# Shaping a nanobody against an Arthrobacter META domain protein

Our target is a META domain-containing protein from Arthrobacter. The site we are looking at is a patch of β-strands and the loops around them.

Here is the target: MRTRFTFLALALLLGAAACAADPGGSGSPASPDDSGSGGPSPSSSAAGSAAGTWGNPENTREPSLELHEDGRLTGTDGCNRLMGQWALEEGKVIFKEVAMTMMACPDVDQWLASAVSAVPAADTLLVYDGAGNEIGTLTR

And here is the starting nanobody: QVQLQESGGGLVQAGGSLRLSCAVSGITSSDYVMYWYRQAPGKQRELVAIISSDGSTNYADSAKGRFTISRDNTKNTVYLQMDNLKPEDTAVYYCNAFRDYDDYWGQGTQVTVSS

Backbone model:
Amino acid sequence: MRTRFTFLALALLLGAAACAADPGGSGSPASPDDSGSGGPSPSSSAAGSAAGTWGNPENTREPSLELHEDGRLTGTDGCNRLMGQWALEEGKVIFKEVAMTMMACPDVDQWLASAVSAVPAADTLLVYDGAGNEIGTLTR
Amino acid sequence: QVQLQESGGGLVQAGGSLRLSCAVSGITSSDYVMYWYRQAPGKQRELVAIISSDGSTNYADSAKGRFTISRDNTKNTVYLQMDNLKPEDTAVYYCNAFRDYDDYWGQGTQVTVSS
Repeated sequence: MRTRFTFLALALLLGAAACAADPGGSGSPASPDDSGSGGPSPSSSAAGSAAGTWGNPENTREPSLELHEDGRLTGTDGCNRLMGQWALEEGKVIFKEVAMTMMACPDVDQWLASAVSAVPAADTLLVYDGAGNEIGTLTR
Repeated sequence: QVQLQESGGGLVQAGGSLRLSCAVSGITSSDYVMYWYRQAPGKQRELVAIISSDGSTNYADSAKGRFTISRDNTKNTVYLQMDNLKPEDTAVYYCNAFRDYDDYWGQGTQVTVSS
């Protein structure tokens, strides 16, 4: 179990309190007992290189993902921008803390917005929702 | 308590066939993405086949055309039919159920293909 640091910060509150920013970074430290120190670097797995661009980001009306080597995720579901994190676990890409903008696009199938995990298979990324349905694919 | 129990492994000559079964209890297998993985001695565990909750299937290149994943929802069991087996298919084969960060593994069944 991660250690939770409760820092008593003397907060000088100045004015605008519009920040409900939790530092919701994963892993506040200490975390962890289970993946804490000695953190695993991403290593070669079944895909070897899940990092990179999936889909065609030049076509902003279609879904695409950029899986950055530092674990950041950016992209679009064809309507809204996506941002978050990813990790490779036993050959599965796991999407974490994904946030998106909130536009309405009635003519766009925003299936990528439901993504929870994916599996790289050759030059195709097979994408699954939280119920285990294959909801789409992206090519590179 | 969730259990995935593989069976059907064994020794077979090259060119032969085996059918692996993964009996699932404690969860409904059709609510999960079900995987077969394998691990040969000294190698990393690798994906073999996938069947999603909606029944879509996908295969690693090494398995395409020789292996077939299927599911029988009335028995809550996932199968891997392995045909035209080769010595390089020798490995421990694992069943895996994954959904929304639920990640369950079986204990594995040994497949040995002799030349």

Every structure and binding outcome here is a computer prediction, with nothing measured at the bench. Numbering runs sequentially along each chain, without an antibody scheme.

At the start, the binder's CDR3 lies over target Lys92 and Ile94, CDR1 and CDR2 meet the target's stretch from Tyr128 to Glu134, and the framework reaches target Glu90. Every change is made in the binder, on the best design so far, which we call the template.

## Mutant 1: Asn96→Ser and Asp103→Glu

Predicted engagement of the target wanes sharply. In the template, binder Asn96 hydrogen-bonds to target Lys92, which binder Asp103 only grazes. The mutant cannot be placed reliably. Serine may be too short to keep that bond, but we cannot separate the two changes, and we keep neither.

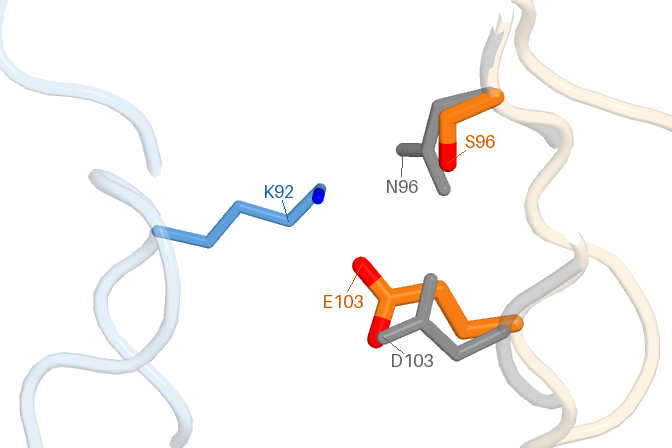
Asp103→Glu and Asn96→Ser are laid onto the template's pose near target Lys92, with old side chains gray, new ones orange and target residues blue. The close-ups each come from a single predicted structure, whose polar contacts are dashed; only those that persist from model to model count as bonds in the text.

## Mutant 2: Ser53→Arg and Phe98→Tyr

Predicted affinity is greatly reduced. Binder Ser53 hydrogen-bonds to the backbone of target Ala131 and Gly132, while binder Phe98 rests against target Lys92 and Ile94. No dependable pose emerges afterward. Arginine could crowd the loop, or tyrosine's hydroxyl could be awkwardly buried. The template stays.

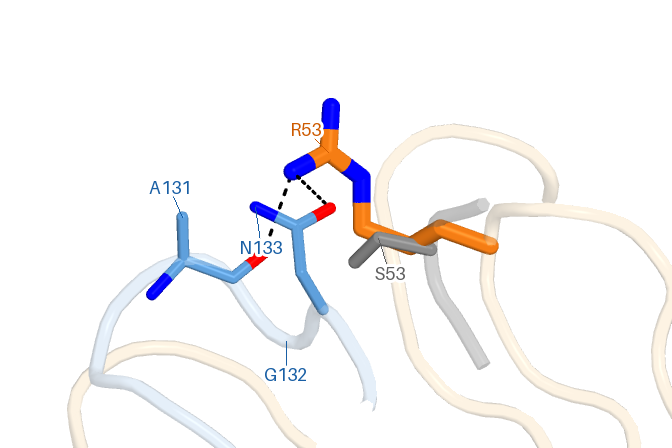
Ser53→Arg is shown beside target Ala131, Gly132 and Asn133.

## Mutant 3: Asp103→Gly

This mutant is predicted to bind more tightly than the template. The aspartate only brushes target Lys92, and glycine makes no lasting contact. Around target Glu90, binder Trp105 gains a hydrogen bond, while binder Tyr37 loses its hydrogen bond and binder Arg45 its salt bridge. Perhaps glycine's flexibility lets CDR3 settle more comfortably. This becomes our template.

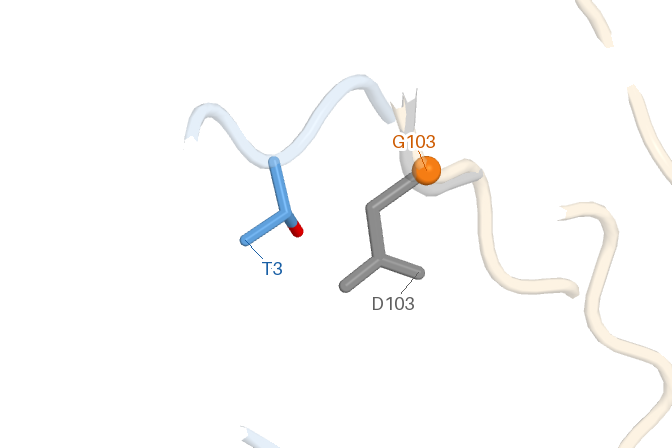
Asp103→Gly appears near target Thr3, with the old binder laid onto the new pose.

## Mutant 4: Met34→Val

It would seem that this change leaves computed affinity far lower. Binder Met34, in CDR1, has no stable contact with the target, and the mutant has no trustworthy pose, so contacts do not explain the loss. An effect on the nanobody's own packing is possible. We keep the template.

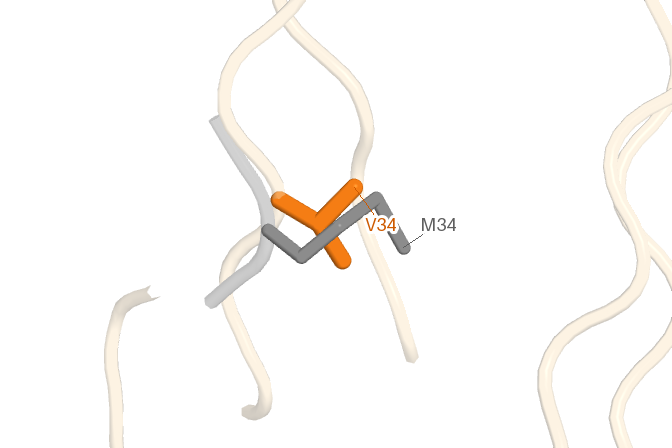
Met34→Val is shown with no target residue close enough to draw.

## Mutant 5: Asn58→His and Phe98→Trp

Relative to the template, this pair makes a better predicted binder. In CDR2, His58 keeps asparagine's contact with target Leu126 and its hydrogen bond to target Glu134, and now also lies against that glutamate. Binder Trp98 still covers target Lys92 and Ile94, but loses target Ser117.

Elsewhere, binder Tyr37 gains a hydrogen bond to target Lys92, and binder Ser53 gains one to the backbone of target Asn133. The larger side chains may fill the interface better, though neither earns the credit alone. Both go forward.

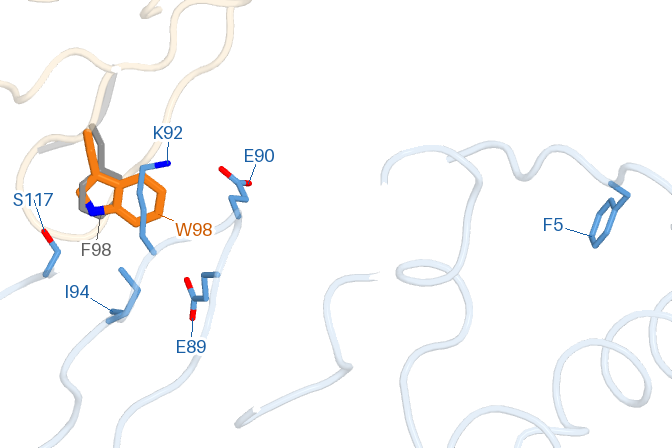
Phe98→Trp is shown among target Phe5, Glu89, Glu90, Lys92, Ile94 and Ser117.

## Mutant 6: Asp54→Ser and Trp98→Asp

The modelled effect on binding is strongly negative. Binder Asp54 only skims target Asn133 and Glu134, whereas binder Trp98 covers target Lys92 and Ile94. We get no convincing pose for the mutant. Putting a small charged group beside an isoleucine is a plausible cause, although the serine may contribute. Both changes are dropped.

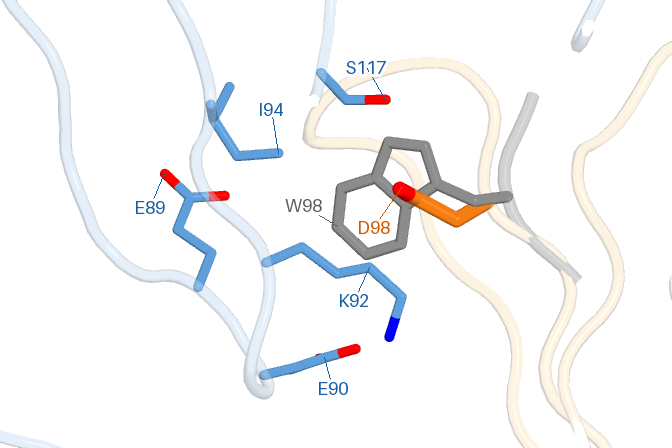
Trp98→Asp is laid onto the template's pose beside target Glu89, Glu90, Lys92, Ile94 and Ser117.

## Mutant 7: Val33→Ile, Trp98→Asp and Asp100→Glu

Computed engagement of the target falls steeply. Binder Ile33 keeps valine's contacts with target Tyr128 and Gly132. The pose shifts, and binder Asp98 forms salt bridges with target Arg2, Arg4 and Lys92, giving up target Ile94. Binder Glu100 trades a backbone hydrogen bond with target Gly130 for one with target Arg2.

Notice that new salt bridges do not guarantee a gain. Charged groups must shed water to pair up, and these pairs may not repay the lost nonpolar packing. The template stands.

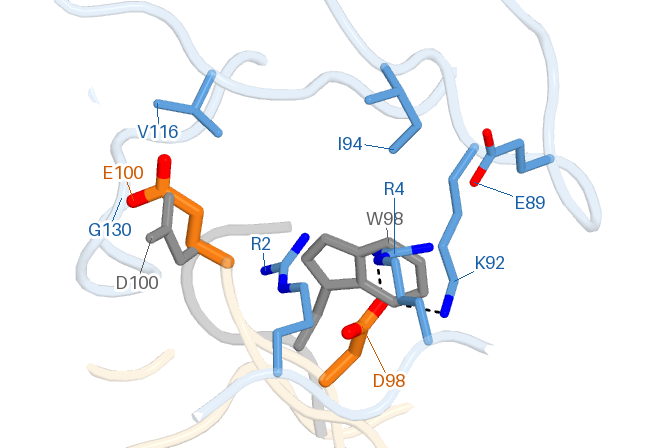
Trp98→Asp and Asp100→Glu are shown with target residues including Arg2, Arg4, Lys92, Ile94 and Gly130.

## Mutant 8: Val33→Ile and Asp100→Gly

Predicted affinity improves. Binder Ile33 again sits against target Tyr128 and Gly132, with one more carbon than valine. Binder Gly100 loses the backbone bond to target Gly130 and touches the surface only lightly, while binder Arg99 picks up target Ala131. Snugger packing or a freer CDR3 could be responsible. We carry both changes forward.

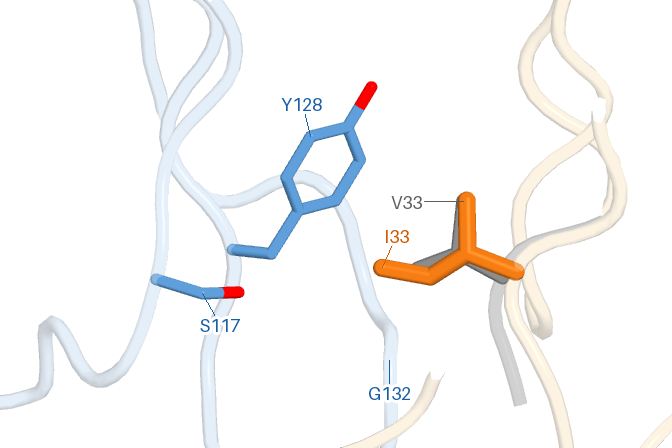
Val33→Ile is shown with target Ser117, Tyr128 and Gly132.

## Mutant 9: Met34→Val and Gly103→Asp

This mutant is expected to bind far more loosely than the template. Neither new residue holds a contact, and of the old pair only binder Gly103 even grazes the target, at Thr3. The pose shifts, and around target Glu90 we see mutant 3 in reverse: binder Tyr37 and Arg45 regain their bonds, and binder Trp105 loses its own. That fits a preference for glycine, but valine may share the blame. We adopt neither.

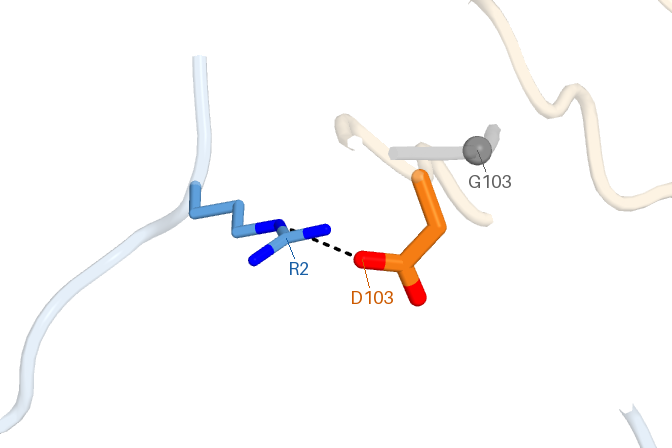
Gly103→Asp is shown near target Arg2.

## Mutant 10: Met34→Val, Asp54→Gly and Trp98→Met

These changes appear to leave modelled affinity higher. Binder Met98 keeps target Ile94 and adds Ser117, while releasing target Glu90 and Lys92. Binder Gly54 has only a faint contact with target Asn133, where aspartate leaned on it, and binder Val34 stays off the interface. The pose shifts, with binder Tyr37 moving its hydrogen bond from target Lys92 to the backbone of target Glu90.

Flexible, nonpolar methionine may suit this strand surface, though no mutant isolates it. The cost of Met34→Val evidently depends on its company. All three enter the template.

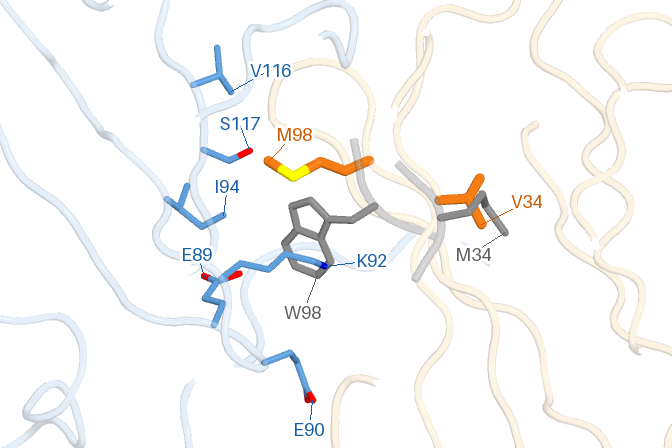
Trp98→Met and Met34→Val are shown with target Glu89, Glu90, Lys92, Ile94, Val116 and Ser117.

## Mutant 11: Asp31→Glu and Gly100→Asp

Relative to the template, we have a roughly equivalent predicted binder. Either acid at binder position 31 rests on target Ala131, and either residue at binder position 100 makes the backbone bond to target Gly130, which may explain the tolerance. Binder Tyr32 adds a backbone bond to target Ala131 without evident benefit. The template is unchanged.

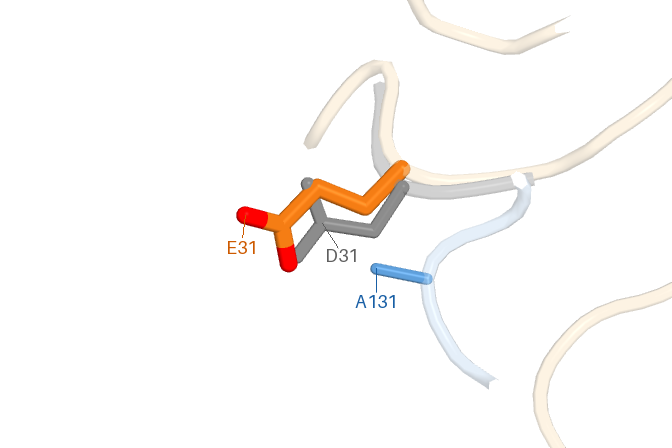
Asp31→Glu is shown beside target Ala131.

## Mutant 12: Ser52→Asn and Gly100→Ala

The predicted effect on binding is severely negative. Binder Ser52 nestles against target Tyr128, and binder Gly100 bonds to the backbone of target Gly130. The mutant finds no reliable placement. Since position 100 has just accommodated aspartate, crowding by asparagine is the likelier explanation, though unproven. We discard both.

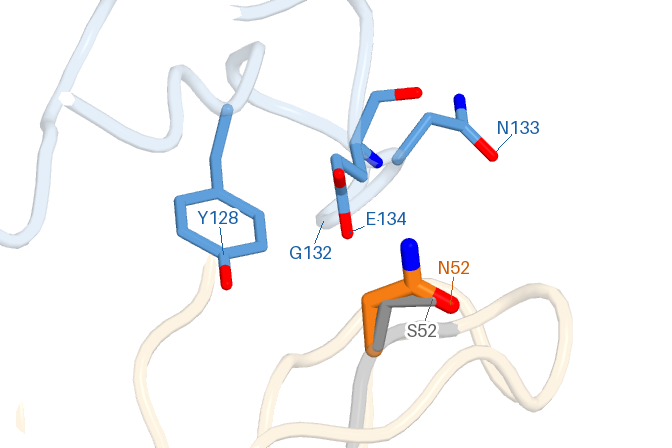
Ser52→Asn is laid onto the template's pose near target Tyr128, Gly132, Asn133 and Glu134.

## Mutant 13: Ser52→Ile, Ser53→Lys and Arg99→Tyr

Modelled engagement weakens greatly. Binder Ile52 still meets target Tyr128. Binder Lys53 keeps the backbone-to-backbone bond with target Gly132, but loses serine's other hydrogen bonds to target Ala131, Gly132 and Asn133. Binder Tyr99 lacks arginine's slight touch on target Gly130.

The pose also shifts, and binder Tyr101 comes off target Ile94. Losing a small hydroxyl that fits the loop probably matters, but three changes share this result. We stay with the template.

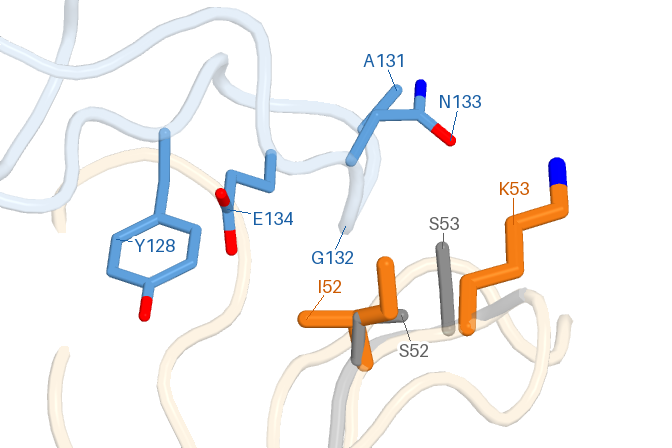
Ser53→Lys and Ser52→Ile appear beside target Tyr128 and Ala131 through Glu134, with the old binder laid onto the new pose.

## Mutant 14: Tyr32→Leu and Ile33→Phe

Computed affinity is much reduced. Binder Tyr32 scarcely reaches target Ala131 and Gly132, while binder Ile33 fits against target Tyr128 and Gly132. The mutant's pose is too uncertain to read. A phenyl ring may be too large for a space that accepts valine and isoleucine, or leucine may unsettle CDR1. Neither is kept.

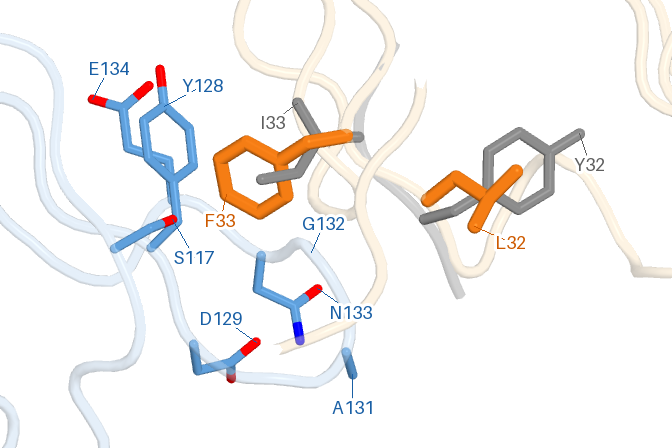
Ile33→Phe and Tyr32→Leu are laid onto the template's pose near target residues including Ser117, Tyr128, Ala131 and Gly132.

## Mutant 15: Tyr32→Trp

This mutant is predicted to bind more loosely than the template. Tyrosine's glancing contacts with target Ala131 and Gly132 disappear, and tryptophan makes no persistent ones. So small a loss hardly explains the result, and the larger ring may instead disturb CDR1's shape. Tyrosine stays.

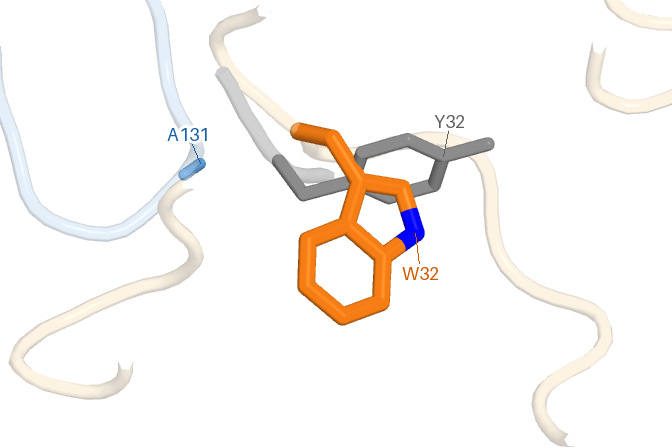
Tyr32→Trp is shown near target Ala131.

## What this target wants from a binder

The best design overall is mutant 10, predicted to bind far better than the start. It carries Val33→Ile, Met34→Val, Asp54→Gly, Asn58→His, Phe98→Met, Asp100→Gly and Asp103→Gly, and its interface is modelled with confidence.

Here is its sequence: QVQLQESGGGLVQAGGSLRLSCAVSGITSSDYIVYWYRQAPGKQRELVAIISSGGSTHYADSAKGRFTISRDNTKNTVYLQMDNLKPEDTAVYYCNAMRGYDGYWGQGTQVTVSS

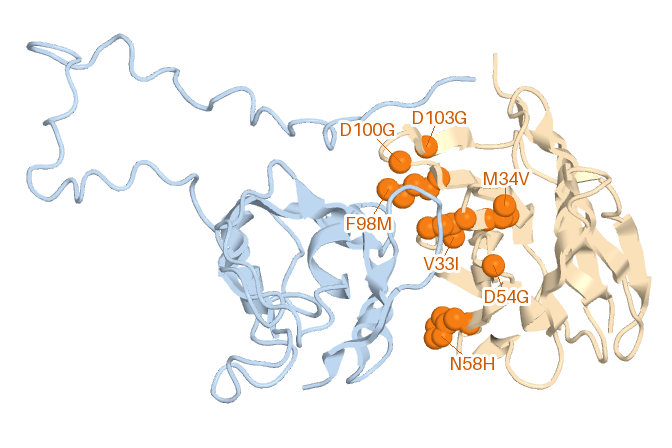
The whole final complex shows the target in pale blue and the binder in pale orange, with side chains that differ from the start as orange spheres.

On the strands, the predictions favor nonpolar cover: binder Met98 and Tyr101 over target Ile94, a medium branched side chain at binder position 33 against target Tyr128, and binder His58 on target Leu126. Beside the target's Gly130 to Glu134 loop, they favor small residues, especially binder Ser52 and the hydrogen-bonding Ser53. Binder Asn96 pairs with target Lys92, and framework Tyr37, Arg45 and Trp105 surround target Glu90. Glycine at binder position 103 is the only gain traced to a single change.

The predictions argue against aspartate at binder position 98, even when it forms salt bridges, against tryptophan at 32, and against bulk at 33, 52 or 53. Most of those warnings come from combined changes, so they are leads to test. Overall, the favored binder lays nonpolar side chains on the strands and keeps small polar ones against the loop.